The target is a YbjN domain-containing protein from Sphingomonas.

Target sequence: MTAPRDAGYRAMLSKDNVGDPIIKSGAAGVDFSVLFYNCTEHKDCKTVQFYAGFVKKGVTVDTMNKWNAEHRFARVYLDDDKDPRIEMDVDLDSGGMSPGLFKANIATWESLLGEFQKAIDF

Starting minibinder sequence: NSYDSEEFLKLLLLQIAIDFVAEKIRGEDEEIDEERKEEIIQLMLDIAKEYFDEFGLEFDEDEIREKIIELYFN

Predicted complex (target, then binder):
Amino acid sequence: MTAPRDAGYRAMLSKDNVGDPIIKSGAAGVDFSVLFYNCTEHKDCKTVQFYAGFVKKGVTVDTMNKWNAEHRFARVYLDDDKDPRIEMDVDLDSGGMSPGLFKANIATWESLLGEFQKAIDF
Amino acid sequence: NSYDSEEFLKLLLLQIAIDFVAEKIRGEDEEIDEERKEEIIQLMLDIAKEYFDEFGLEFDEDEIREKIIELYFN
Repeated sequence: MTAPRDAGYRAMLSKDNVGDPIIKSGAAGVDFSVLFYNCTEHKDCKTVQFYAGFVKKGVTVDTMNKWNAEHRFARVYLDDDKDPRIEMDVDLDSGGMSPGLFKANIATWESLLGEFQKAIDF
Repeated sequence: NSYDSEEFLKLLLLQIAIDFVAEKIRGEDEEIDEERKEEIIQLMLDIAKEYFDEFGLEFDEDEIREKIIELYFN
């Protein structure tokens, strides 16, 4: 279940630097984005990525390594500004996604996002 | 004509519409009769159509109604 930002549960629709779509929404009280990758003509995309970033200093590489070792499906790291990031890629190639599988992926993302937020004390 | 990523985007936008309505009715009736179920579905369809129109996506009401039932009521 996606948790929206504020009083509204609305998608924010935008595009990245190369014109591929980005959807911004919220879960577990945290804003996240859905990005589309491996696209042909900005349309037929083979991968989607759930992505969230946090402005939080003092999180260590050891914390990130431990989290990665203990969790599946997503990866975490510190960016160039030493702020934590979490990413979960989902492959769409060769079949599409049933509503049931889609719902399972959303639930997995929401769970991992919430656990990561706790792990970095955000 | 339909791309896998376009179908994923439709599902994502639909889920966001579903979540919007579900939050507005949170804590209301735990047991929903058929008349109330239809009202809820229609609210979800209206919001999903706004999203689909914004992205230039084809909105097949019968198809989307079936997905709402699968994603929220089953």

None of these binders has been made or assayed, so every structure and outcome is a prediction.

The first design, S5A/E50F, is likely very detrimental to binding relative to the starting baseline. S5, on the binder's first helix, lies against target F36 and C45 and hydrogen-bonds to the backbone of K43 and C45, whereas binder E50 has no regular partner. Losing the serine hydroxyl is the natural suspect, but the variant cannot be placed reliably on the target.

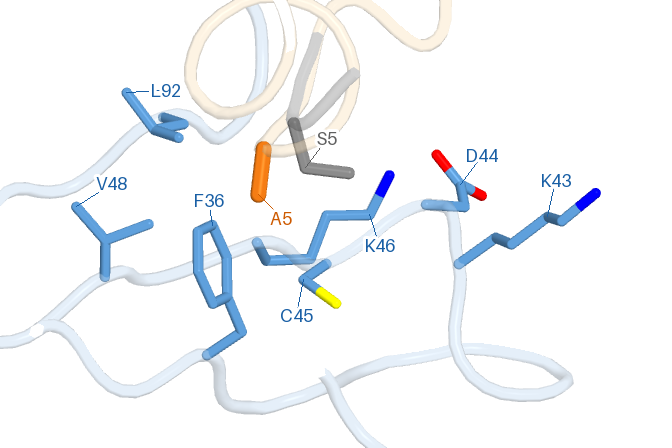
S5A near target F36, K43 and C45, with the old side chain gray, the new one orange and target residues blue. Here and below, any dashes link polar atoms that lie close in one sampled model; some don't hold up in repeat predictions, and the text doesn't count them.

Against the baseline, L12A/K24E loses heavily on predicted affinity. Binder L12 fills a hydrophobic patch of target I23, V34 and F102, while K24 lies off the interface. No convincing complex emerges, though alanine is probably too short to cover that patch.

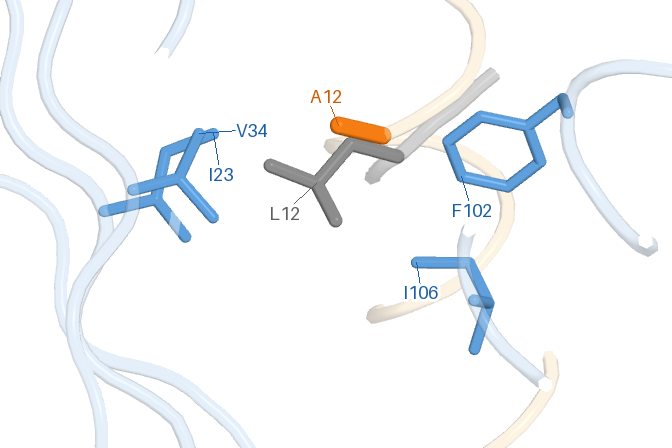
L12A among target I23, V34, F102 and I106.

Should the binder carry Y3N/F20Y, its affinity is expected to hold steady, so the baseline stays. N3 grazes target D44, and the ring at binder position 20 trades target G8, Y9 and R10 for A7, suggesting that its original packing matters little.

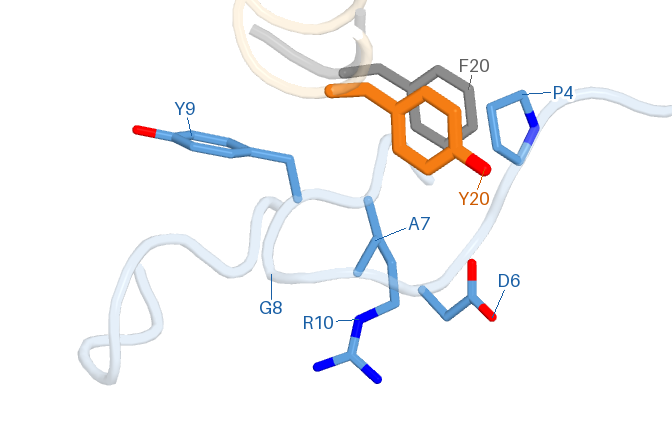
F20Y beside target A7, G8, Y9 and R10.

E23R/E70H/L71E likely makes a looser binder than the baseline. Binder E23 has no lasting contact, but E70 and L71, on the third helix, rest on target P99, with L71 also reaching K103. A carboxylate may suit that spot poorly, although the new binding mode is too uncertain to tell.

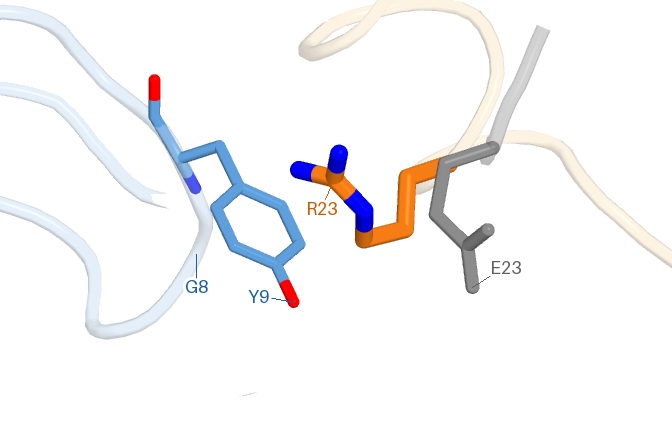
E23R with target G8 and Y9.

Once K24W/F55Y is introduced, the modelled interaction weakens. W24 finds new packing on target M1 through P4, while Y55, on the second helix, keeps target L13 and I23 but loses P21. Binder S5 also loses its bond to target K43. The added hydroxyl may sit badly on a nonpolar surface, though the tryptophan could equally be responsible.

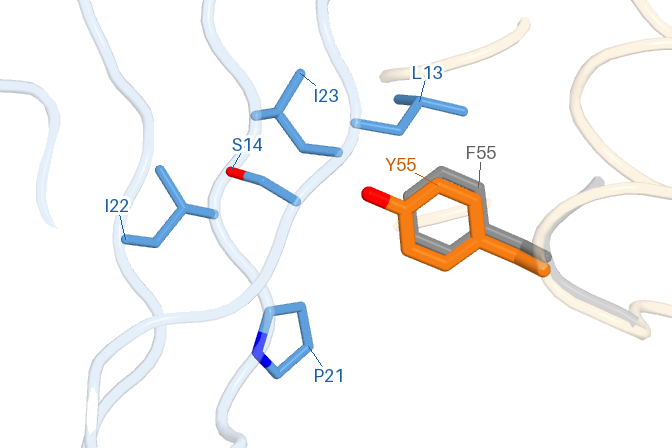
F55Y beside target L13, P21 and I23.

D4N/D19E is likely beneficial for binding, and becomes the baseline. Binder D4 hydrogen-bonds to the backbone of target G95 and G96; N4 bonds to that of L92 and S94 instead. A neutral amide may be more comfortable on a loop that carries target D93. Binder E19 approaches the like charge of target E110, which hardly looks helpful, but the two effects cannot be separated.

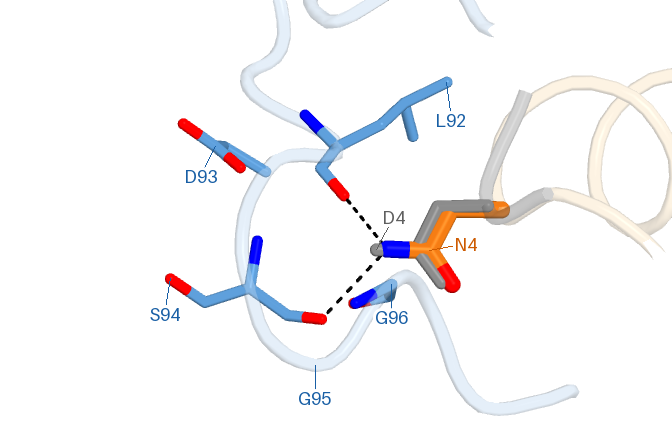
D4N against the target loop from L92 to G96.

Against this baseline, N4R/L12F loses on computed affinity. R4 forms salt bridges with target D44 and D93, but gives up the asparagine's backbone bonds and nears the positive target K46. F12 adds target S25, F32 and I106 to the leucine's contacts, while binder L9 comes off target F36. The bulkier pair may unsettle the helix despite touching more surface.

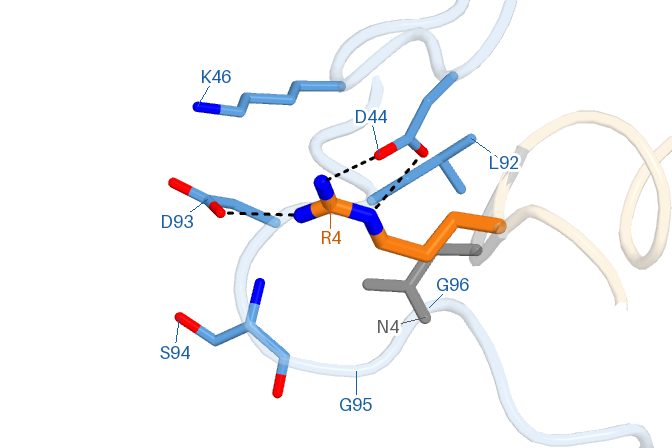
N4R among target D44, K46 and D93.

Should the binder carry S5L/Q15F, its predicted affinity falls sharply. L5 still touches target F36 and makes a main-chain bond to K43, but the serine's bond to C45 disappears, as do those from binder N4 to target L92 and S94. F15 adds target I106 to its F102 contact. I suspect leucine disrupts the polar anchoring at the start of the helix.

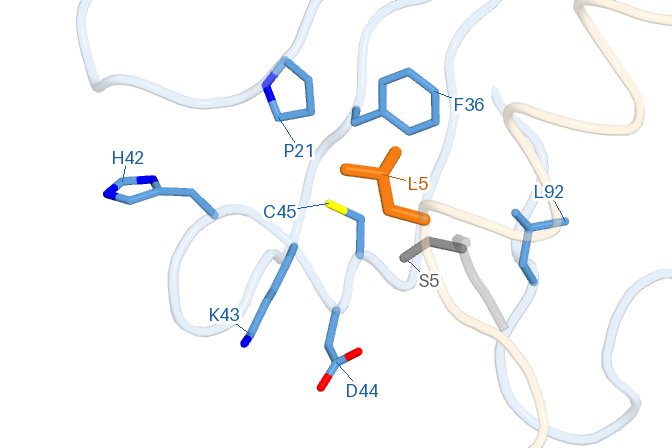
S5L near target P21, F36, K43 and C45.

Q15H/F20Y likely makes a tighter binder, and both substitutions are carried forward. H15 keeps the glutamine's contact with target F102, adds I106 and hydrogen-bonds to E110, while binder E19 no longer crowds that carboxylate. Y20 lets go of target A7 and Y9. Since F20Y was earlier part of a neutral pair, histidine seems the likelier contributor, offering both a ring for packing and a polar nitrogen.

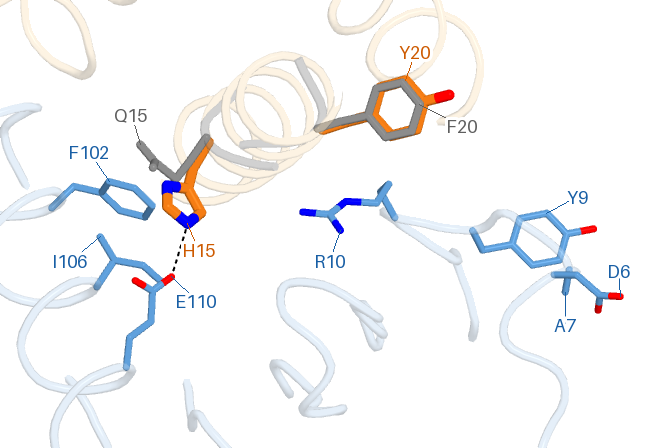
Q15H and F20Y with target F102, I106, E110, A7 and Y9.

With E19F/E54Q introduced, the interaction is predicted to weaken. F19 reaches target Y9, where the glutamate had no stable partner, and Q54 firms up a marginal contact with target L13. These added contacts do not explain the loss.

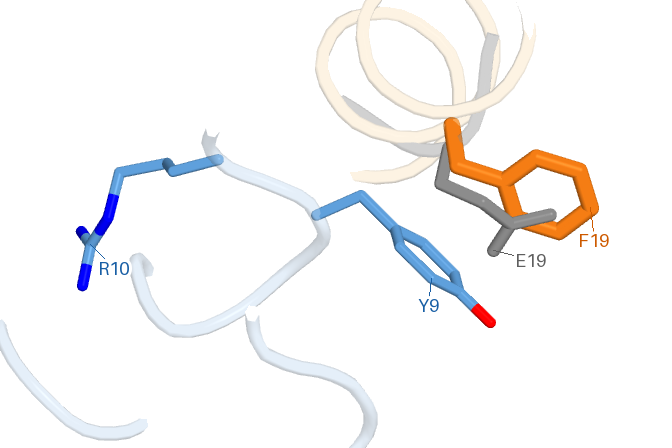
E19F beside target Y9 and R10.

N1S/S2N is likely neutral for binding and is not kept. Neither of these N-terminal binder positions engages the target consistently, before or after.

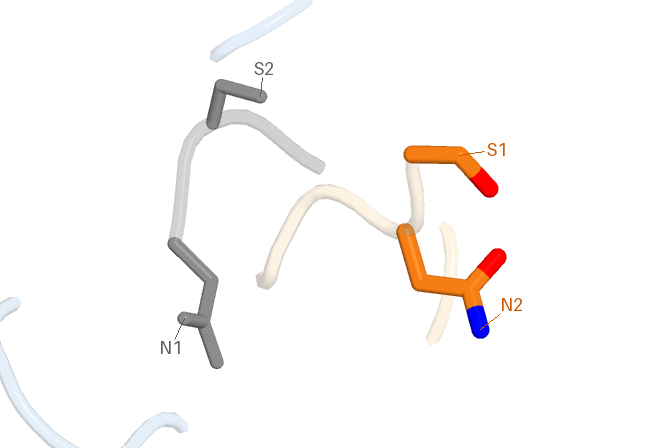
N1S and S2N, with the old binder overlaid on the new pose and no target residue near enough to draw.

Against the baseline, I47V/I64N/K67L wins on predicted affinity and takes its place. Binder positions 47 and 64 stay off the interface, and L67 lies on target P99 as the lysine did. Binder E70 gains a backbone hydrogen bond to target K103, while binder L71 slips off P99. Leucine may better match the nonpolar proline ring, or the other substitutions may adjust how the helices sit together.

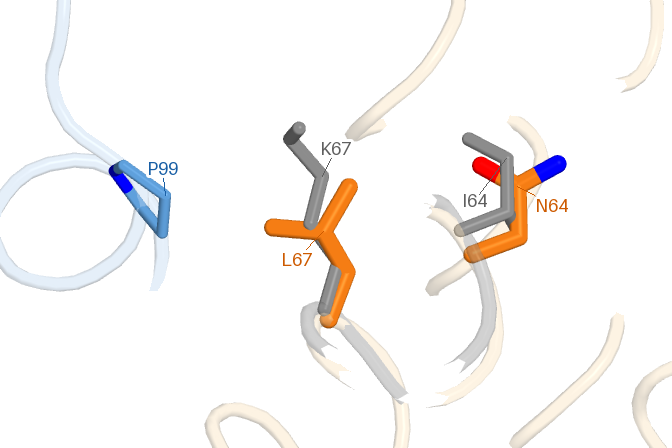
K67L and I64N with target P99.

Should the binder carry F8I/E19W/L71Q, its affinity is expected to drop steeply. Binder F8 occupies a pocket lined by target V34, F36, V48, F50, L92, M97 and F102, whereas E19 and L71 are now peripheral. Isoleucine probably cannot fill that space, though there is no trustworthy model of this complex to check.

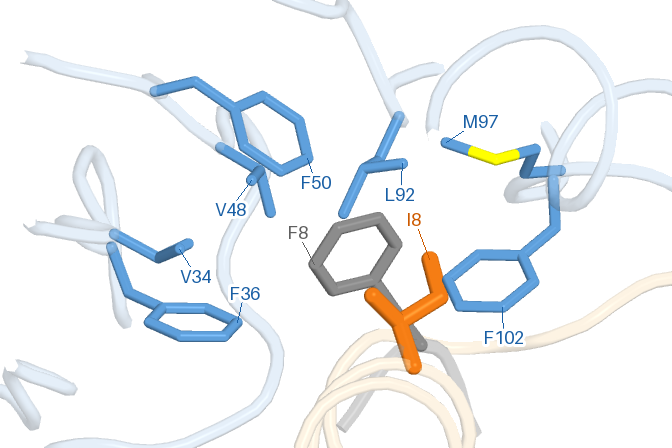
F8I among target F36, V48, F50, M97 and F102.

N4S/F55M/L71I likely yields a looser binder. S4 bonds to the backbone of target G96 rather than L92, M55 keeps target L13 but loses I23, and I71 remains marginal. Binder E70 also loses its bond to target K103. Several small losses may be adding up.

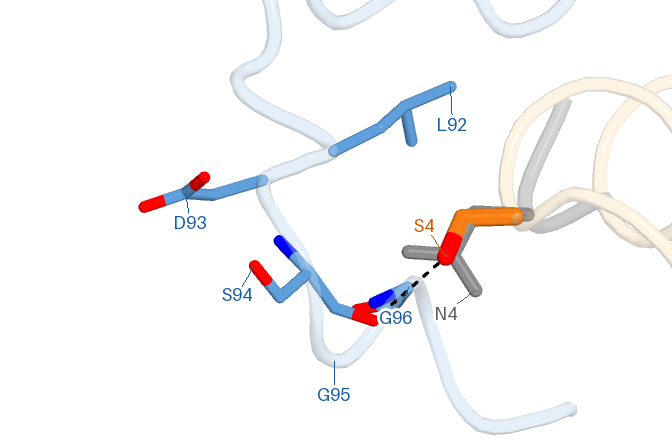
N4S beside target L92 through G96.

Once L9I/L43E is introduced, the modelled interaction persists essentially unaltered, and the baseline stands. I9 keeps the leucine's contact with target I23 and adds F36, while binder position 43 stays clear of the target. Either aliphatic side chain seems to serve at position 9.

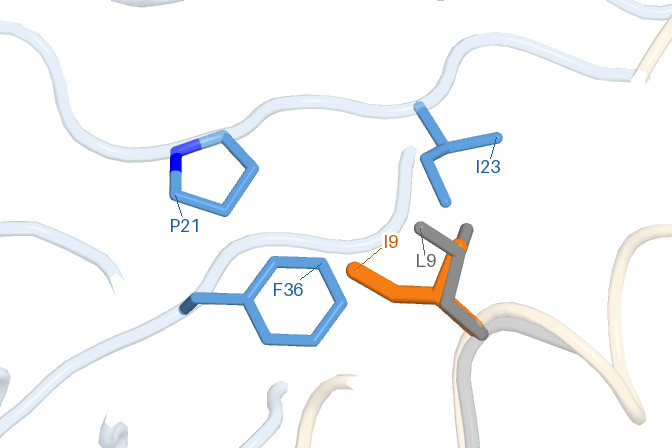
L9I near target P21, I23 and F36.

F8M/I16H is likely severely detrimental to binding. M8 retains part of the pocket but loses target V34, F36 and F50, which again suggests a need for the aromatic ring. H16 keeps target A11 and hydrogen-bonds to S25, where isoleucine only packed, but binder H15 loses its bond to target E110. Both substitutions may contribute.

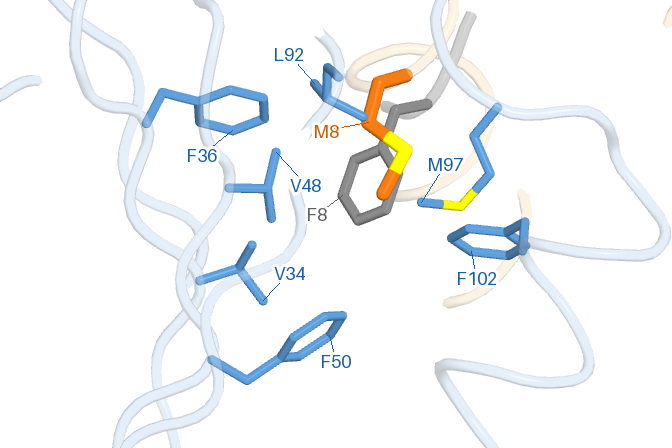
F8M among target V34, F36, V48, F50 and F102.

Against the baseline, F55L/E70P ties on computed affinity and is not adopted. L55 holds target L13 without I23, and P70 loses target P99 but preserves the backbone bond to K103. The I23 contact thus looks dispensable, so its loss alone is unlikely to explain the earlier design containing F55M.

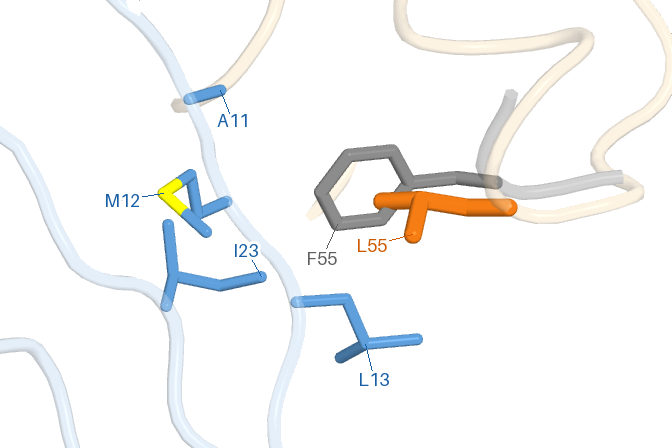
F55L beside target L13 and I23.

The best design overall carries D4N/Q15H/D19E/F20Y/I47V/I64N/K67L. Its interface is modelled with confidence, and it is predicted to bind far better than the start.

Final sequence: NSYNSEEFLKLLLLHIAIEYVAEKIRGEDEEIDEERKEEIIQLMLDVAKEYFDEFGLEFDEDENRELIIELYFN

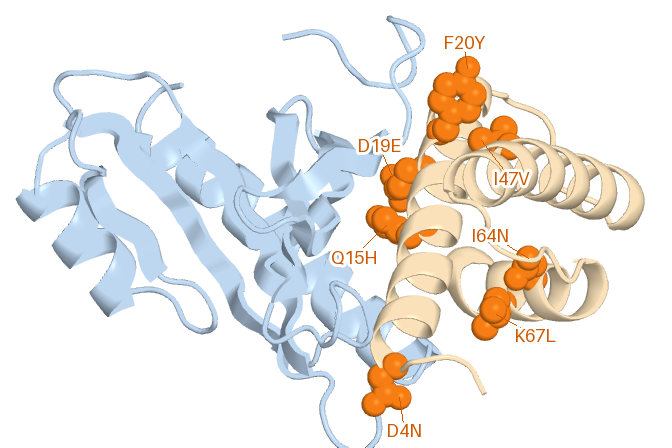
The final complex, with the target pale blue, the binder pale orange and side chains that differ from the start as orange spheres.

The predictions favor a binder whose first helix lays a hydrophobic face on the target: phenylalanine at position 8 in the pocket around target F36, F50 and F102, supported by leucines at 11 and 12 and leucine or isoleucine at 9. Polar residues flank this core, with binder N4 and S5 bonding to the target's loop backbone and H15 reaching target E110. At the edges, they favor phenylalanine or leucine at binder position 55 against target L13, and leucine at 67 against target P99.

They disfavor designs that replace binder F8, shrink or enlarge L12, remove the S5 hydroxyl, or put arginine or serine in place of N4, and extra aromatic contacts with the target's N-terminal stretch bring no evident benefit. Because every design changes more than one position, each of these preferences remains an inference.